Mutating a minibinder against a Prevotella LytTr domain

The surface this binder covers is mostly helical, with an acidic loop, a short stretch of strand and some nonpolar side chains among the charges. It belongs to a LytTr DNA-binding domain-containing protein from Prevotella. All structures and outcomes here are computed predictions, untested by experiment.

Target: MAPLLQPRLVLKGHEEIFFIDLNKVLYFLADDHYAHVYYASGYHCMVPYGLSKIETLLQEMDDDTSFMLRLSRKYIININKLQRISTVKAAIVLLDDVGNAVTLPVSKAALRENIDVLSGL

Starting binder, 86 residues: PSIPEIREAIERVFKKYRKKLKKMGNKKVLRLFIEFHKKVIGMTDLEELKETYREYKKEVRKEGLKEGFRGLRDLFLLAKQVILKL

The two are predicted to dock like this:
């Protein structure tokens, strides 16, 4: 049973409020002043917050949000969904809710910058 | 990865961020990061680790330096893995 509150990021836009259950997110993708939110379910939305602001909000939450890792300027990823890292192929693979592979191109530099923490998981 | 391998990763992460934080010139964040590392390398209790992480995040938040947060997070993630394998 999960009676505990799940970590939920709340983003207030001009005409909307977004309630993002972080455990259900695969990754965030940067799009200038916006970010795409890709869910493990296949659902996708955009929020009017860039990744730098999202990262700050995640850091400020009391909940343990350390599983949402800023991988590069382009991505914040859910490391609990991480299946594979390939520095040779410059990619990572996340698994969605049905077990399908979601492959993200990630620069070799970004992978090398994070390999020490990622290799210890 | 084995506990010794995770501990080696901890030391590589520590040296990387220590160098970055020294270069950025925020002496308080550098001191907090060094203190956090020292506290967590011998820690065996998960709840103590979580509380220590929360405390150090609050202190680093006062300084506003994102690289300090990222350093704490990386050490926290790896220290947690050590504890879970004990």
């Amino acid at each position: 049973m999960a009676p505990l509150l799940q970590p939920r990021l709340v983003l207030k836009g001009h005409e909307e409020i977004f309630f993002i259950d972080l455990n259900k997110v695969l990754y965030f993708l940067a799009d200038d002043h916006y970010a795409h939110v890709y869910y493990a379910s296949g659902y996708h939305c955009m929020v009017p917050y860039g990744l730098s602001k999202i990262e700050t909000l995640l850091q400020e939450m009391d909940d343990d949000t350390s599983f949402m890792l800023r991988l590069s300027r382009k991505y914040i990823i859910n490391i609990n969904k991480l299946q594979r890292i390939s520095t040779v192929k410059a990619a990572i693979v996340l698994l969605d809710d049905v077990g399908n592979a979601v492959t993200l191109p990630v620069s070799k530099a970004a992978l090398r910058e994070n390999i020490d923490v990622l290799s210890g998981l | 990865p084995s506990i010794p391998e995770i501990r080696e990763a901890i030391e590589r992460v520590f040296k990387k961020y220590r160098k970055k934080l020294k270069k950025m010139g925020n002496k308080k964040v550098l001191r907090l990061f060094i203190e956090f590392h020292k506290k967590v390398i011998g820690m065996t209790d998960l709840e103590e680790l979580k509380e220590t992480y929360r405390e150090y995040k609050k202190e680093v938040r006062k300084e506003g330096l994102k690289e300090g947060f990222r350093g704490l997070r990386d050490l926290f993630l790896l220290a947690k893995q050590v504890i879970l394998k004990l």

Each mutation is in the binder, and each mutant is compared with the current lead, initially this starting design.

If we swap in R to Q at position 12 and F to K at 76, does the binder hold on any differently? Yes, its predicted hold is far weaker. R12 had a salt bridge to target D116, and F76 lay against target D64 and S66. The mutant cannot be placed reliably, so we cannot apportion the blame.

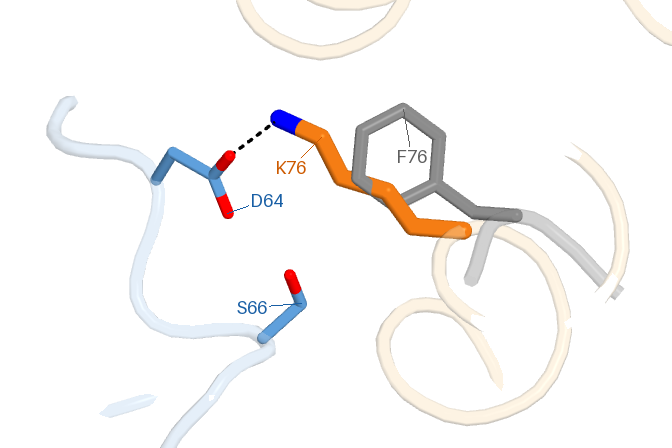
F to K at 76 beside target D64 and S66, with the old side chain gray, the new one orange and target residues blue. These views use one predicted model apiece and draw its polar contacts as dashes; the text counts only contacts that most of the models share.

Do K to P at position 57 and D to L at 74 help or hurt? They hurt predicted binding badly. K57 hydrogen-bonded to the backbone of target M61, and D74 touched target V117. No trustworthy pose emerges, but proline, lacking a backbone amide hydrogen, may disrupt the binder's third helix.

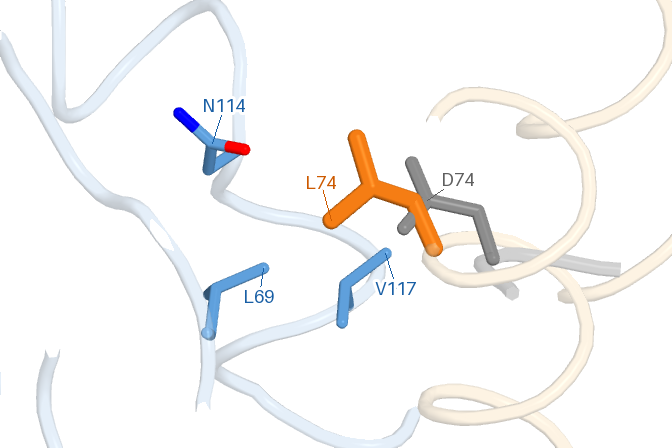
D to L at 74, near target L69, N114 and V117.

With V to R at position 13, R to Q at 61 and L to M at 77, is the binder stronger or weaker? Weaker, as modelled. R13 adds a salt bridge to target D116 and bonds to the target's E113 backbone, which binder K16 stops doing. Q61 still meets target E60. M77 loses leucine's contact with target I79, so poorer packing may contribute.

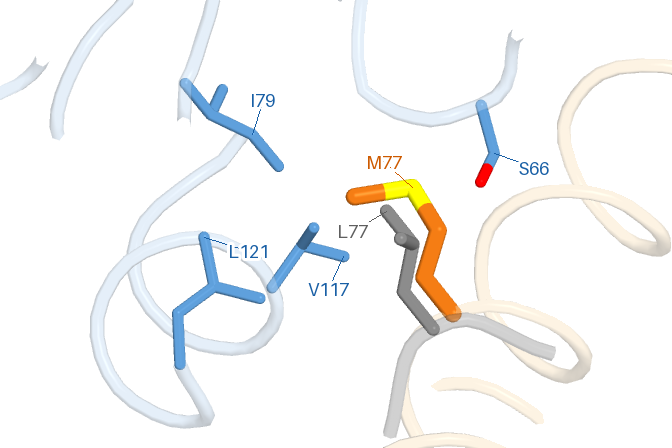
L to M at 77, among target S66, I79, V117 and L121.

What's the verdict on Q to V at position 81? Indifferent: no real change in predicted binding. Both side chains rest against target L121 from the fourth helix, suggesting that this contact does not need glutamine's amide.

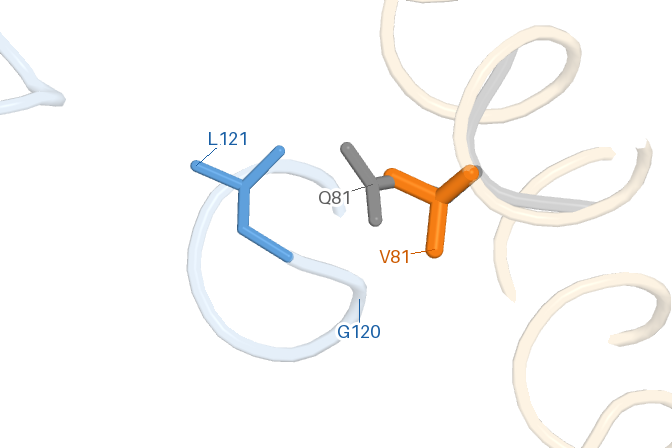
Q to V at 81, beside target G120 and L121.

What do F to Q at position 69, F to Y at 76 and L to V at 78 do to binding? They leave it about unchanged in the prediction. Q69 only grazes target Q59, where phenylalanine lay snugly, while Y76 adds a hydrogen bond to target D64. V78 keeps leucine's contacts with target V117 and G120. Gains and losses may cancel.

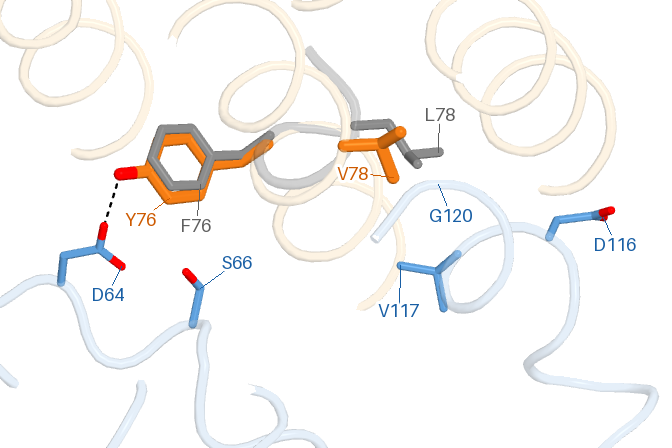
F to Y at 76 and L to V at 78, with target D64, S66, D116, V117 and G120.

Imagine changing only D to V at position 74: how would affinity compare? It is predicted to be higher. Both residues touch target V117, a nonpolar neighbor that plausibly suits valine. Elsewhere, binder R12 gains a hydrogen bond to target S119, and binder E67 no longer sits near the like-charged target E113. This mutant becomes the current lead.

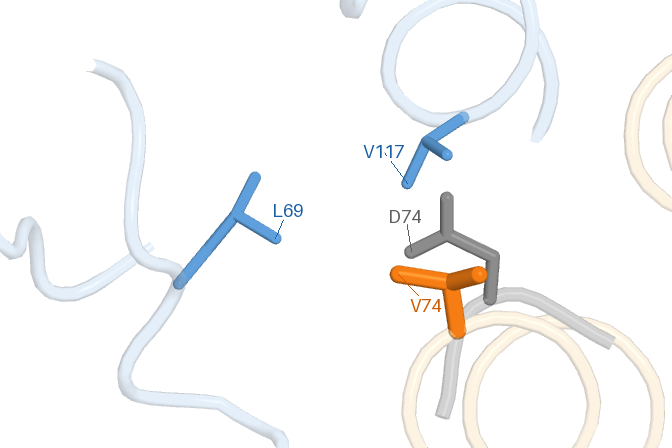
D to V at 74, beside target L69 and V117.

If we swap in K to R at position 57, R to L at 73 and K to T at 80, does the hold change? Yes, the modelled hold weakens. R57 keeps the bond to target M61's backbone but loses that to Q59. L73 cannot make arginine's hydrogen bonds to target T65 and M68, and T80 gives up the salt bridge to target D64. This region seems to prefer long polar partners.

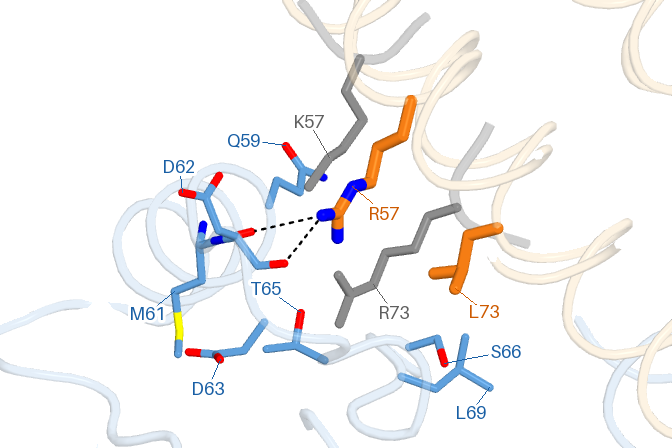
R to L at 73 and K to R at 57, with target Q59, M61, T65 and S66.

Does F to Y at position 76 help or hurt on its own? Neither, by prediction. The ring stays against target D64 and S66, and its new hydroxyl bonds to D64. Such a bond may merely replace one with water.

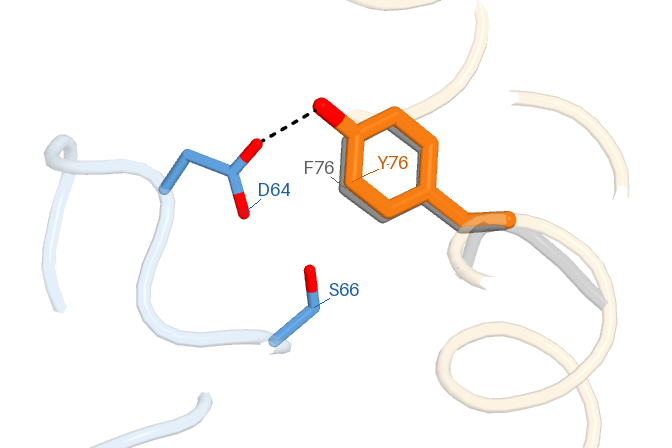
F to Y at 76, beside target D64 and S66.

Do K to R at position 58 and V to D at 74 make a stronger binder or a weaker one? A stronger one, as computed. K58 had no lasting contact, whereas R58 forms a salt bridge to D62 in the target's acidic loop. D74, like valine, touches target V117. This mutant becomes the current lead. It differs from the start only at 58, so arginine earns the credit for the gain over that design.

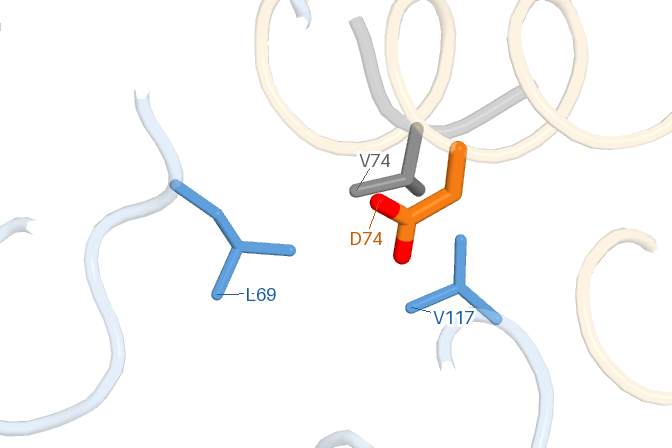
V to D at 74, beside target L69 and V117.

What's the verdict on K to Y at position 66 with L to Y at 77? Unfavorable: much weaker predicted binding. Y66 trades lysine's hydrogen bonds to target S52, T56 and Q59 for one to E55. Y77 keeps leucine's partners and adds target L121, yet binder R58 loses target D62. The bulky rings may shift the binder.

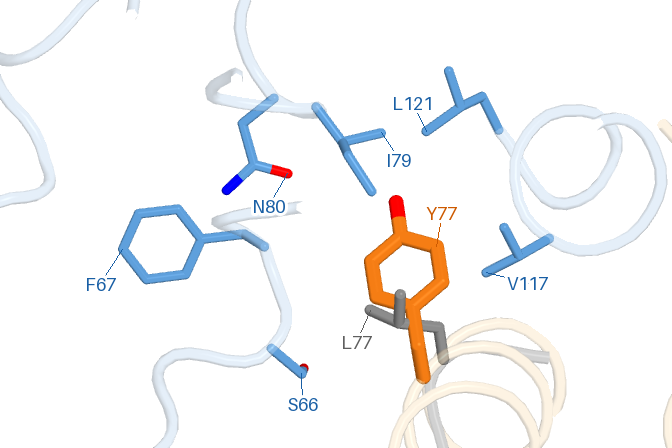
L to Y at 77, among target S66, I79, V117 and L121.

What do P to L at position 1 and R to N at 58 do to binding? They are predicted to impair it severely. The binder's first residue moves from target G120 to S119. Short, neutral N58 loses the bridge to target D62, and binder F76 and K80 let go of target D64. Losing hold of the acidic loop is a likely cause.

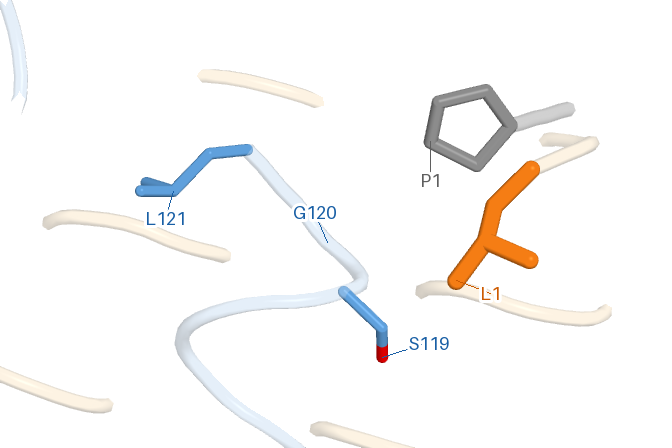
P to L at 1, near target S119, G120 and L121.

Imagine only K to R at position 57: how would affinity compare? It is expected to be lower. R57 keeps the backbone bonds to target M61 and D63 and adds Q59, but binder R58 and K80 lose their salt bridges to target D62 and D64. The broader guanidinium group may fit at their expense.

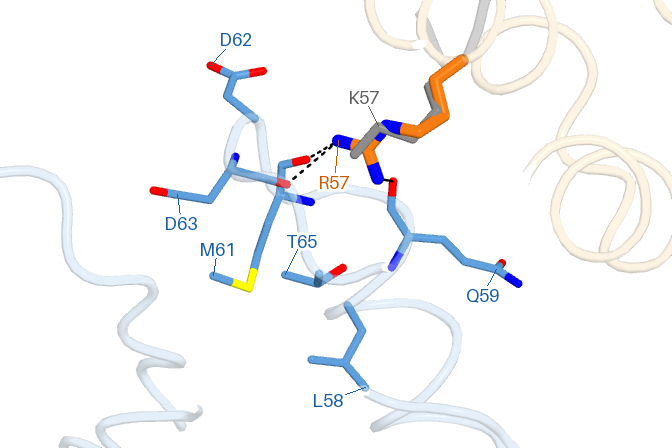
K to R at 57, near target Q59, M61, D62 and D63.

If we swap in F to W at position 69, does the binder hold on differently? Yes, its predicted grip loosens. The larger ring spreads beyond target Q59 onto E55 and T56, while binder Y53, K57 and R58 lose target S66, D63 and D62, respectively. The extra bulk may displace the third helix.

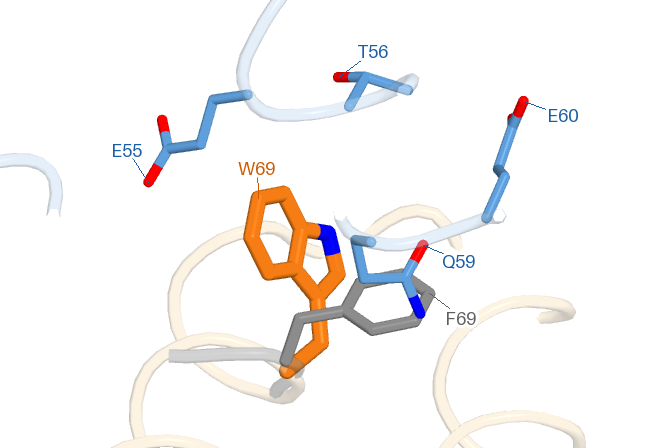
F to W at 69, with target E55, T56, Q59 and E60.

Does I to V at position 6 help or hurt? It hurts modelled binding. Either first-helix residue only brushes target G120. Binder Y53 loses target S66 and binder K66 gains a bond to target S52, but the contacts do not clearly explain the result.

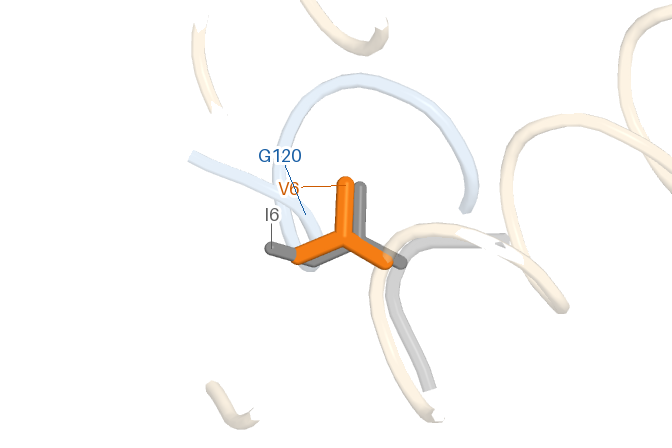
I to V at 6, near target G120.

With A to L at position 9, K to N at 85 and L to Q at 86, is the binder stronger or weaker? Stronger, in the prediction. Alanine scarcely reached target D116, whereas L9 lies against both D116 and S119. Positions 85 and 86 make no stable target contact before or after. Leucine filling a gap is plausible, though no mutant isolates it. All three mutations enter the current lead.

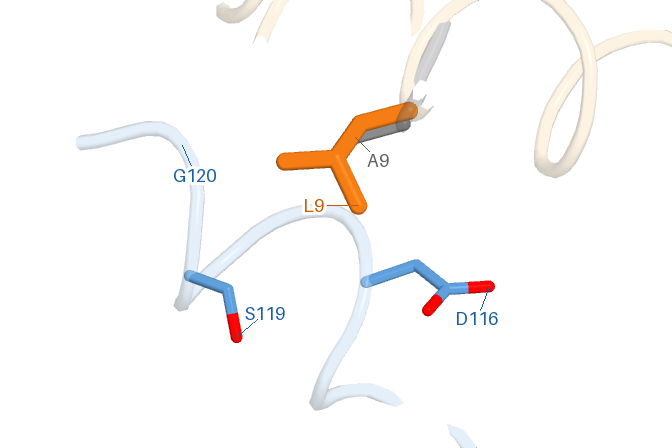
A to L at 9, beside target D116, S119 and G120.

What's the verdict on K to L at position 57, R to K at 61 and Q to K at 81? Unfavorable: far weaker computed binding. L57 touches target Q59 but cannot make lysine's bonds to the target's M61 and D63 backbone. K61 trades a backbone bond for a salt bridge at target E60, and K81 adds a bond to target L121's backbone. These gains apparently fall short, with binder R58 also losing target D62.

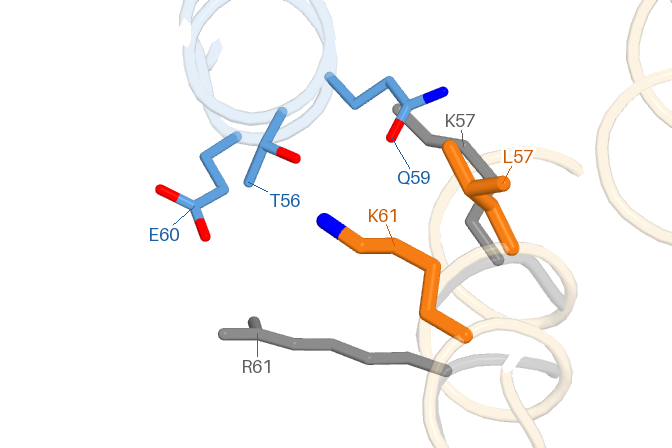
K to L at 57 and R to K at 61 near target T56, Q59 and E60, with the old binder laid onto the new pose.

The best design overall carries A to L at 9, K to R at 58, K to N at 85 and L to Q at 86. Its interface is modelled with confidence, and it is predicted to bind far better than the start.

Final binder: PSIPEIRELIERVFKKYRKKLKKMGNKKVLRLFIEFHKKVIGMTDLEELKETYREYKREVRKEGLKEGFRGLRDLFLLAKQVILNQ

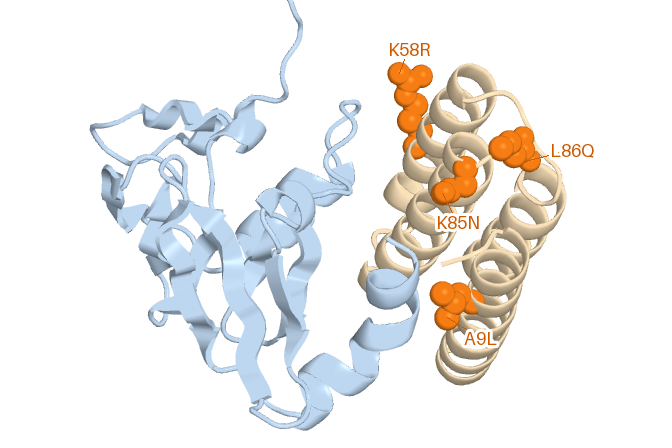
The final complex, with the target pale blue, the binder pale orange and side chains that differ from the start as orange spheres.

So what does this target want? At its acidic loop, the predictions favor particular positive side chains: binder R58 for target D62, K80 for target D64, and K57 for the loop's backbone. Binder K66 and R70 supply polar contacts along the target helix bearing E55, while binder R12, K16 and K20 meet target D116 and E113. For packing, they favor binder F69 against target Q59, L77 against target I79 and V117, either phenylalanine or tyrosine at 76, and probably leucine at 9. Binder position 74 accepts aspartate or valine, and 81 glutamine or valine.

The predictions disfavor replacing binder K57, even with arginine, enlarging F69 to tryptophan, or trimming I6 to valine. Above all, they warn against adding local contacts at the cost of the salt bridges to the acidic loop.